Student: What are the two sequences?

Tutor: The target is a bacterial enoyl-CoA hydratase: MPTTVEDVDGLHGLLGHQLQCSEWFDITQDRVNTFADATDDHQWIHVDVERANTESPYGGPIAHGYLTLSLLSAMFLQVLTVRQASMAVNYGLNKVRFPAPVPVGSKVRLSAELITVEDIAGGIQIVVRAIVHCTAVDKPVCVAEPVFRFYR

The starting design is a 93-residue minibinder: GNNDELDELRRRLRRAKQRVAKILNRLYRLYEDIDEAQEELEEDMDKDDPEDRRLKRALEKEEKVVRRKIRRANELYDILDAMEKEVRRRQRQ

Co-folded model of the target and the binder:
């Protein structure tokens, strides 16, 4: 169950709180191939399974880093709900890093902490410290600071 | 009542999950510090200097320790999450 606040003003109470993790999301070859088609990024390390298994330094196909980043919004919906917001906006990213690859066949999930909560015209802006975990590696596969806006 | 006991157990499991997630956050911060130190050493290292080689091995050892703790914390989180899901399933029967 996501952490729930009744309205945008409730976000102030979550500053510095570690939220519960999202569910695990499967990183299948089909998902990777779909992302490759959507972005025109068909590099062999992502989509050529036989070549990746034999020639890749990663020992098999891996997801695009931007696929992992793109899943943040879906994962965050499982982490935090603002019930009476009229609109939620992906406003930006302060930074993002991909410290380790995501092997195809693994799972990822989001761990999140609100690091800023700021009043803006008509709403509240938050910055989240987002860490993406992966079943195949014992270190983060994505570390990011997404910026979300929630309007009254 | 049985639902009152299940409600309390569910709340305790949610709090435990939050505490483990906080531990994971701290371990990932430590991992980032070690990774940065390894990058700095690799840029400046004299591979013939035994002190630099010793520091490299020490950083590799610390990285392995932190990664093991991350693995254990993720496993604990999964156990707590499975227990919470089972409690919620029983509450719906």
């Amino acid at each position: 169950m996501p952490t729930t606040v009744e309205d945008v003003d409730g976000l102030h109470g979550l500053l510095g709180h570690q939220l519960q993790c999202s569910e695990w999301f499967d990183i299948t070859q089909d998902r990777v191939n779909t992302f490759a088609d959507a972005t025109d990024d068909h590099q062999w390390i992502h989509v050529d399974v036989e070549r990746a298994n034999t020639e890749s330094p990663y020992g098999g196909p891996i997801a695009h880093g931007y696929l992992t980043l793109s899943l943040l919004s879906a994962m965050f919906l499982q982490v935090l709900t603002v019930r009476q917001a009229s609109m939620a906006v992906n406003y930006g990213l302060n930074k993002v890093r991909f410290p380790a690859p995501v092997p195809v066949g693994s799972k990822v999930r989001l761990s999140a902490e609100l690091i800023t909560v700021e009043d803006i015209a008509g709403g509240i802006q938050i910055v989240v410290r987002a860490i993406v975990h992966c079943t195949a590696v014992d270190k983060p596969v994505c570390v990011a600071e997404p910026v979300f806006r929630f309007y009254r | 009542g049985n639902n009152d006991e299940l409600d309390e157990l569910r709340r305790r499991l949610r709090r435990a999950k939050q505490r483990v997630a906080k531990i994971l956050n701290r371990l990932y911060r430590l991992y980032e510090d070690i990774d940065e130190a390894q990058e700095e050493l690799e840029e400046d290292m004299d591979k013939d200097d035994p002190e630099d080689r010793r520091l490299k091995r020490a950083l590799e050892k610390e990285e392995k320790v932190v990664r093991r703790k991350i693995r254990r914390a993720n496993e604990l989180y999964d156990i707590l999450d499975a227990m919470e899901k089972e409690v919620r399933r029983r509450q719906r029967q």

Student: Where does it sit?

Tutor: Two binder helices lie across target strands bearing Arg109, Glu113, Arg129, Ile131 and His133, and reach loops around Gln18, Cys21 and Pro140. Every structure and binding effect here is a model prediction, not an experimental finding. We compare each mutant with the parent, the best design so far.

Student: Could Y28H/R71Y weaken the interaction?

Tutor: Yes, it likely weakens it greatly, and no reliable bound arrangement emerges. In the parent, Tyr28 on helix 1 lies against the target's Ile131, His133, Lys139 and Pro140 and hydrogen bonds to His133. Arg71 on helix 2 forms a salt bridge with the target's Asp138. Histidine is shorter than tyrosine, and tyrosine lacks arginine's charge, so either swap could be responsible.

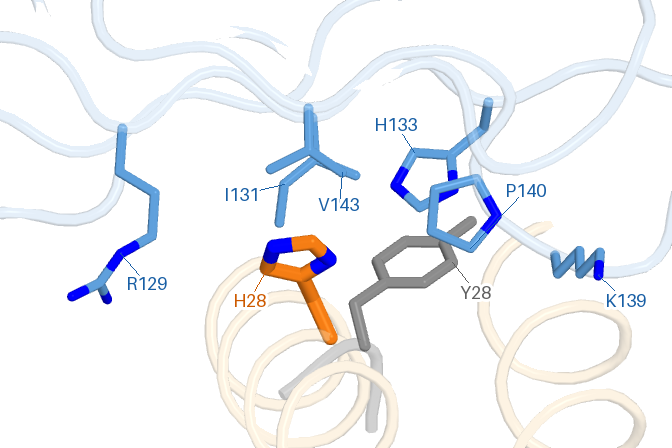
Y28H near the target's Ile131, His133 and Pro140, with the old side chain gray, the new one orange and target residues blue. Here and below, any dashes link polar atoms that lie close in one sampled model; some don't hold up in repeat predictions, and the text doesn't count them.

Student: Should R88Q be considered a downgrade?

Tutor: No, it is predicted to be a lateral move, so the parent stays. Arg88 on helix 2 rests against the target's Met1, which glutamine only grazes. That contact with the chain's end seems to be worth little.

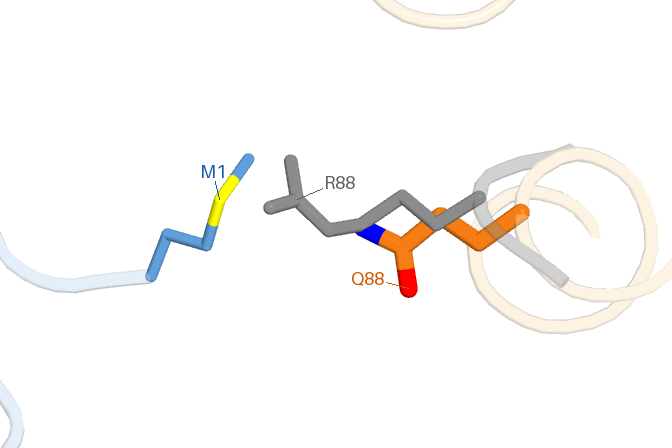
R88Q beside the target's Met1.

Student: What would you expect from R88I?

Tutor: Roughly unchanged binding, and we keep the parent. Isoleucine makes no lasting target contact, while the binder's Gln18 picks up one with the target's Gln20. Position 88 appears indifferent to charged, polar or greasy side chains.

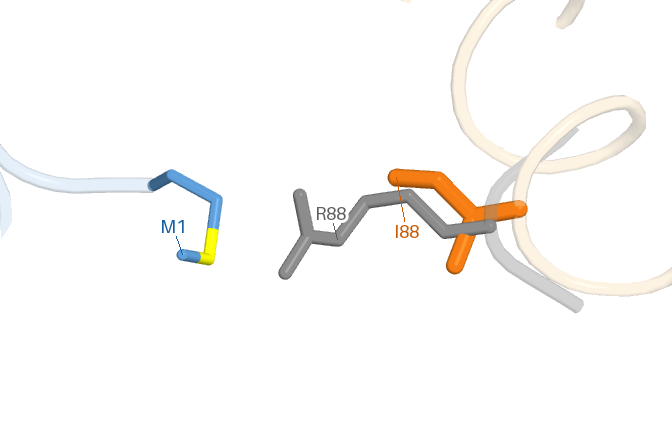
R88I with the target's Met1.

Student: If R71H were built, would it beat the parent?

Tutor: Probably not; they'd be even, so Arg71 stays. Histidine trades the salt bridge to the target's Asp138 for a hydrogen bond and still rests against it. The binder's Gln18 again meets the target's Gln20. A hydrogen bond is apparently enough here.

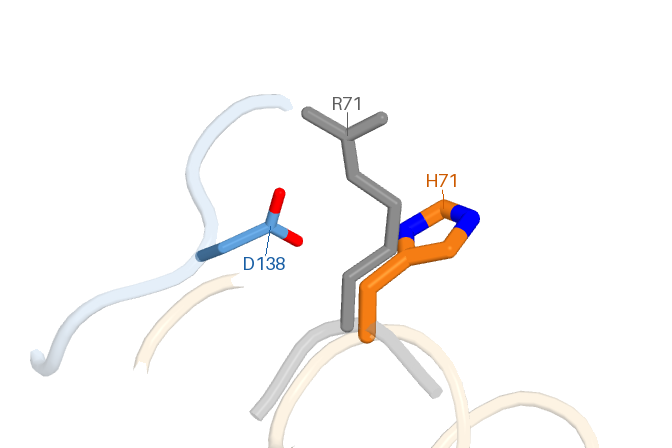
R71H beside the target's Asp138.

Student: Does Y77A impair binding?

Tutor: Yes, the predicted loss is severe, with no dependable placement of the binder. Tyr77 on helix 2 leans on the target's Cys21 and Arg109 and hydrogen bonds to the Cys21 backbone. Alanine has neither ring nor hydroxyl, which suggests that this swap removes an anchor.

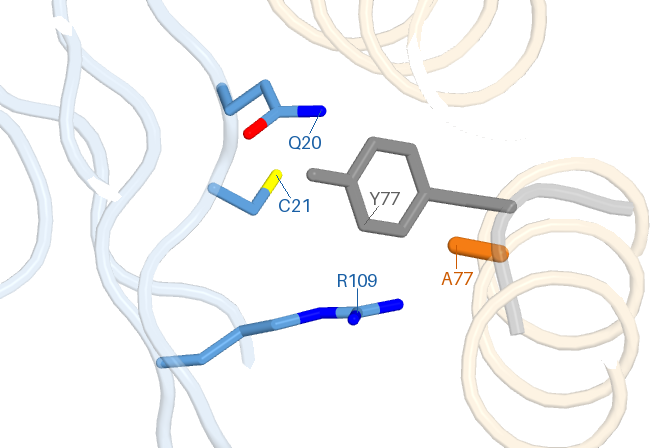
Y77A near the target's Cys21 and Arg109.

Student: Is R14F a stronger binder than the parent?

Tutor: No, it is predicted to be equivalent and isn't kept. Arg14 on helix 1 only skims the target's Met1 and Gln20. Phenylalanine settles against Gln20 and makes a backbone hydrogen bond with it. However, the binder's Asn25 and Glu32 lose their bonds to the target's Arg129, and its Arg67 leaves the target's Asp138. Gains and losses may cancel.

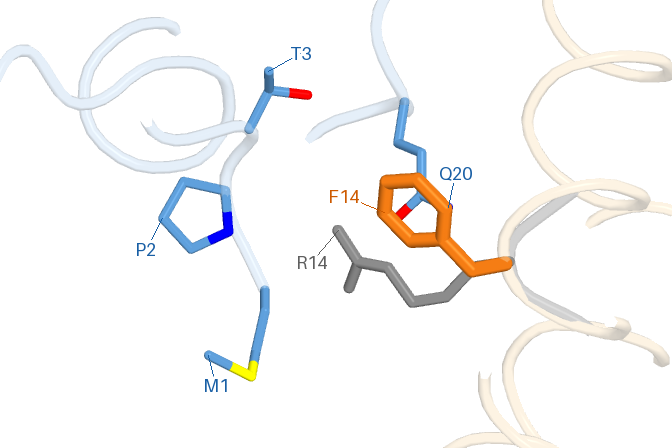
R14F near the target's Met1 and Gln20.

Student: Could Y28R weaken the interaction?

Tutor: Yes, it likely weakens it drastically, leaving no trustworthy bound structure. This time the binder's Tyr28 changes alone. A flexible, charged arginine is presumably a poor substitute for a flat ring against the target's Ile131 and Pro140. Losing that ring could also explain Y28H/R71Y, though R71Y remains untested alone.

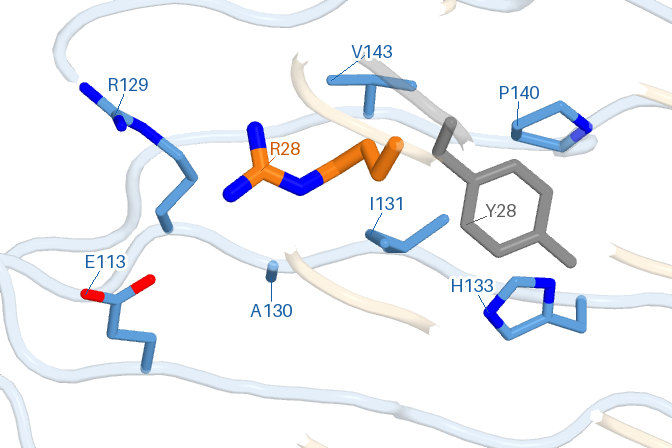
Y28R among the target's Arg129, Ile131, His133 and Pro140.

Student: Would Y31W/R67F count as a downgrade?

Tutor: No, it is a predicted upgrade and becomes the parent. On helix 1, Tyr31 touched the target's Lys139 and Pro140 and hydrogen bonded to Lys139. Tryptophan gives up that bond but extends to the target's Pro99. On helix 2, Arg67 lay against the target's Asp138, and phenylalanine covers Lys139 as well. Aromatic faces suit proline rings and lysine's hydrocarbon stem, so broader nonpolar contact may explain the gain, but we can't credit either swap separately.

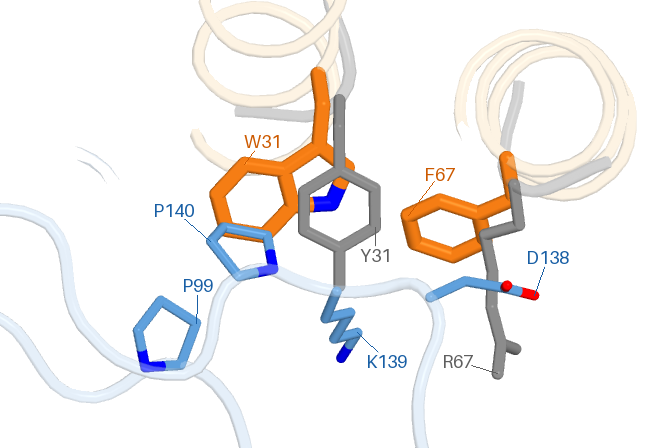
Y31W/R67F with the target's Pro99, Asp138, Lys139 and Pro140.

Student: What should I expect if R14M is applied to this parent?

Tutor: Expect about the same binding, so it isn't adopted. Where arginine brushed the target's Gln20, methionine makes a backbone hydrogen bond, while the binder's Arg88 loses touch with the target's Met1. Neither change seems to matter much.

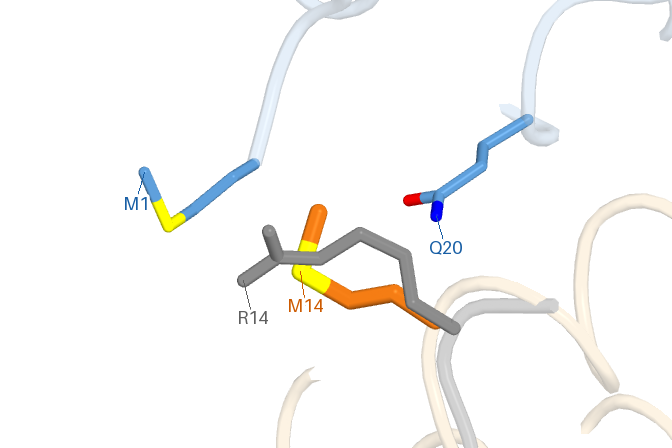
R14M near the target's Met1 and Gln20.

Student: Would R14Q beat the parent?

Tutor: Probably not; they'd be level, and Arg14 remains. Glutamine, like arginine, hardly reaches the target's Gln20. With such different side chains tolerated, position 14 looks peripheral.

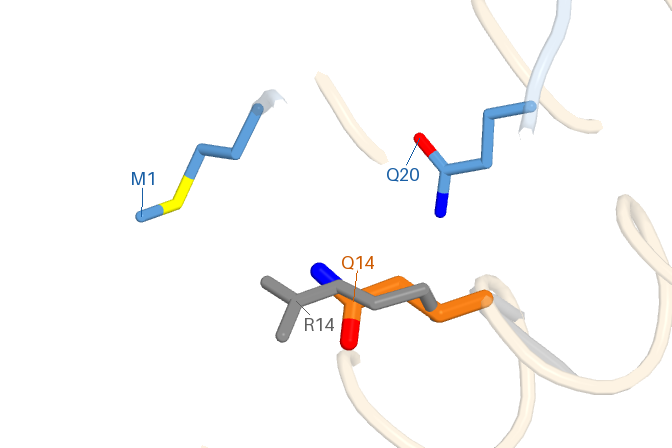
R14Q with the target's Met1 and Gln20.

Student: Does K17R/Y77M impair binding?

Tutor: Yes, predicted binding falls sharply. On helix 1, Arg17 keeps lysine's hydrogen bond to the target's Gln20 but brings its positive charge near the target's Arg109. Met77 still touches the target's Cys21, yet loses tyrosine's hydrogen bond and its contact with Arg109. The binder's Asp81 gains a salt bridge to Arg109, but its Lys85 loses one to the target's Glu23, and its Trp31 leaves the target's Lys139. Given Y77A, the missing tyrosine is a plausible cause, although repulsion at Arg17 could contribute.

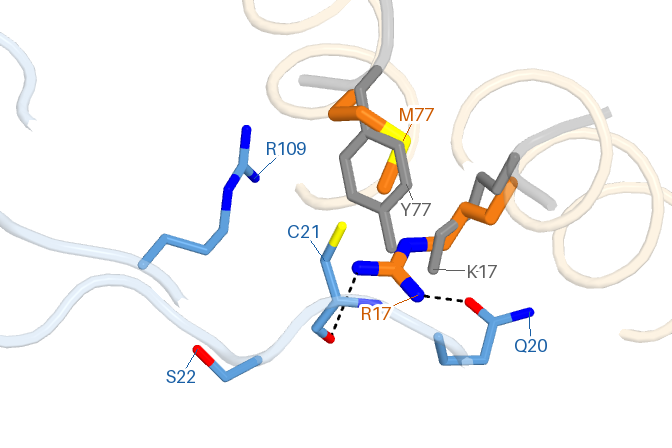
K17R/Y77M near the target's Gln20, Cys21 and Arg109.

Student: Is Q18E/N25F stronger than the parent?

Tutor: No, it is modelled as equivalent, and we leave it behind. On helix 1, the binder's Gln18 hydrogen bonded to the target's His17 and to the backbone of the target's own Gln18; glutamate makes only glancing contact. The binder's Asn25 hydrogen bonded to the target's Gln18, Glu113 and Arg129, whereas phenylalanine spreads over Ser111, Ala112, Glu113, Arg129 and Ile131. The binder's Arg29 also loses its salt bridge to Glu113. The added packing may offset the lost polar bonds.

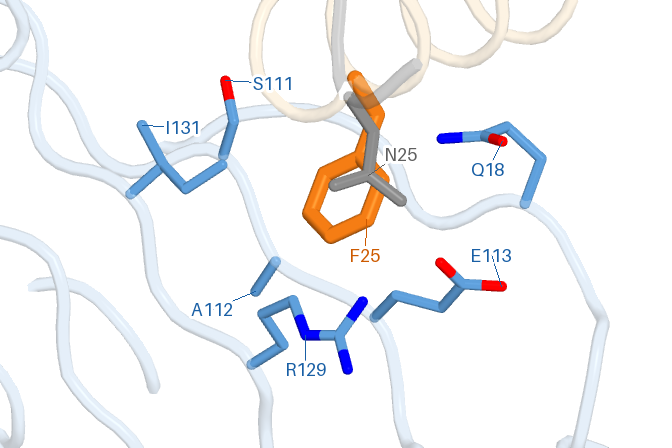
N25F with the target's Ser111, Glu113, Arg129 and Ile131.

Student: Could A21V weaken the interaction?

Tutor: Unlikely; it should strengthen it, and this mutant becomes the parent. Ala21 on helix 1 sat against the target's Gln18, while valine lightly brushes Gln18, Leu19 and Cys21. The binder's Asn25 shifts a hydrogen bond from the target's Glu113 to Ser111, staying against Glu113. Its Trp31 exchanges the target's Lys139 for Val143. The larger side chain may reseat the helix, but the contacts don't clearly explain the gain.

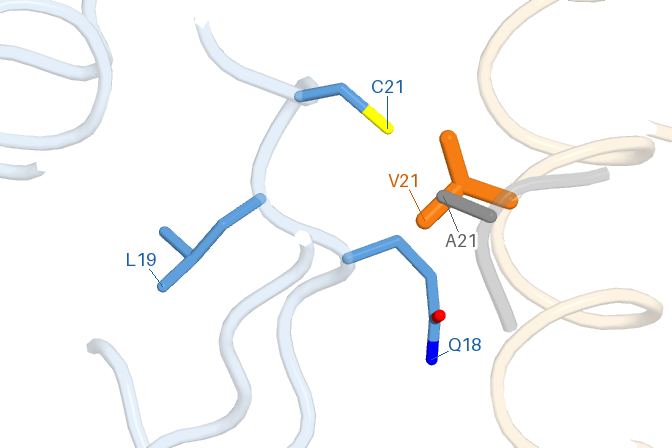
A21V beside the target's Gln18, Leu19 and Cys21.

Student: Is N74H a step down?

Tutor: No, the prediction is a step up, and we carry it forward. Asn74 on helix 2 hydrogen bonded to the target's Arg109 and touched its His133. Histidine keeps both interactions and also lies against Arg109. Meanwhile, the binder's Val21 settles onto the target's Gln18, and its Asn25 loses the bond to the target's Ser111. The ring probably helps by adding surface while preserving the polar link.

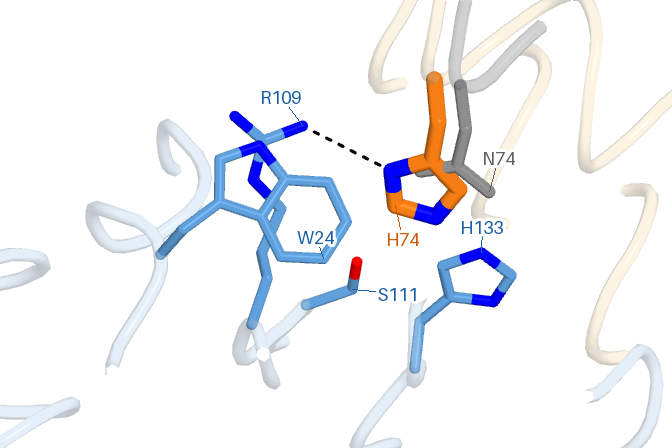
N74H near the target's Arg109 and His133.

Student: What would you expect with W31H?

Tutor: Much weaker binding, most likely. The binder's Trp31 spans the target's Pro99, Pro140 and Val143, but histidine reaches only Pro140. This nonpolar patch seems to need a larger, less polar ring, such as tryptophan or the original tyrosine.

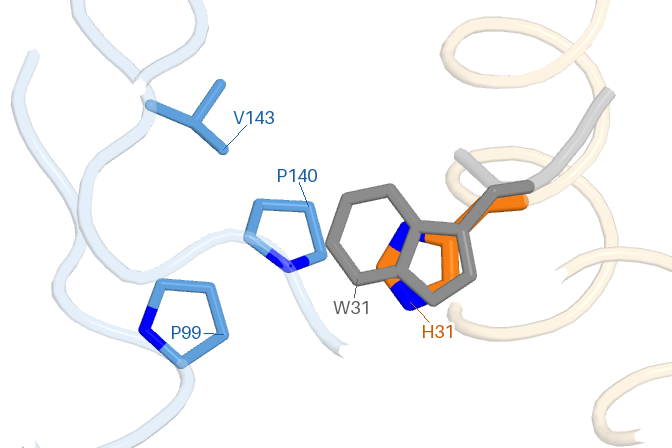
W31H with the target's Pro99, Pro140 and Val143.

Student: Assuming D35F were built, would it outdo the parent?

Tutor: Probably not; expect a tie, so Asp35 stays. That helix 1 aspartate has no persistent target contact, and phenylalanine reaches the target's Pro99. An added contact at the rim evidently need not improve the prediction.

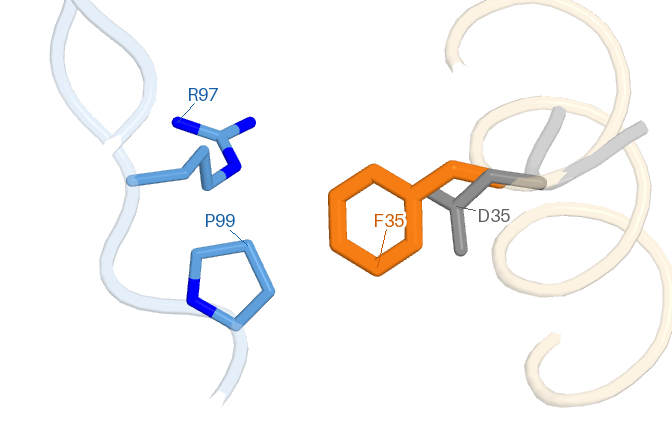
D35F near the target's Arg97 and Pro99.

Student: Does N25D impair binding?

Tutor: Yes, it is predicted to do so badly. The binder's Asn25 hydrogen bonded to the target's Gln18 and lay against its Glu113. Aspartate touches Gln18 without that bond and gains a salt bridge to the target's Arg129, but puts negative charge beside Glu113. The binder's Trp31 also loses the target's Val143. Since phenylalanine was tolerated here alongside Q18E, charge repulsion seems a likelier cause than the lost hydrogen bond.

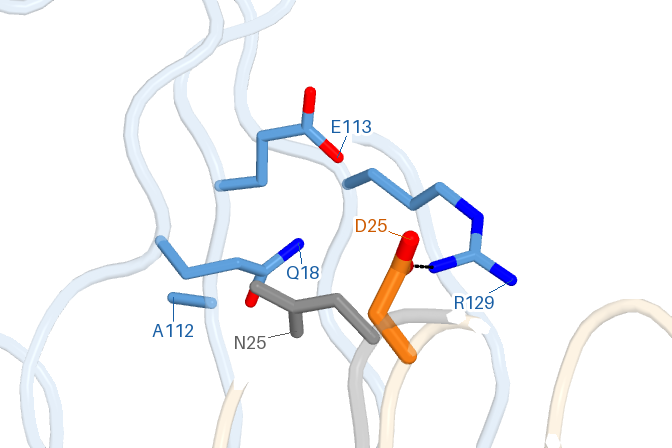
N25D among the target's Gln18, Glu113 and Arg129.

Student: Which design comes out best overall?

Tutor: The one carrying A21V/Y31W/R67F/N74H, which has a confidently modelled interface and is predicted to bind far better than the start: GNNDELDELRRRLRRAKQRVVKILNRLYRLWEDIDEAQEELEEDMDKDDPEDRRLKRALEKEEKVVFRKIRRAHELYDILDAMEKEVRRRQRQ

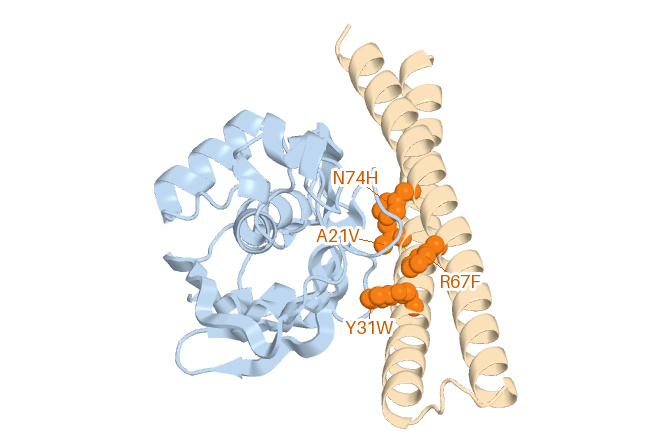
The final complex, with the target pale blue, the binder pale orange and side chains that differ from the start as orange spheres.

Student: So what does this target want from a binder?

Tutor: The predictions favor aromatic anchors on both helices. Tyr28 covers the target's Ile131 and Pro140 and bonds to His133, while Tyr77 meets the target's Cys21 and Arg109. Position 31 suits a large ring over the target's Pro99, Pro140 and Val143, with tryptophan having arrived together with Phe67. Valine is favored over alanine at 21, and histidine over asparagine at 74.

Around these, the binder's Glu32, Asp78 and Lys85 pair with the target's Arg129, Arg109 and Glu23, respectively, though none was swapped. Position 71 accepts arginine or histidine opposite the target's Asp138, and the swaps at 14, 35 and 88 make little difference. The predictions argue against replacing either tyrosine anchor, shrinking the ring at 31, or placing a negative charge at 25 beside the target's Glu113.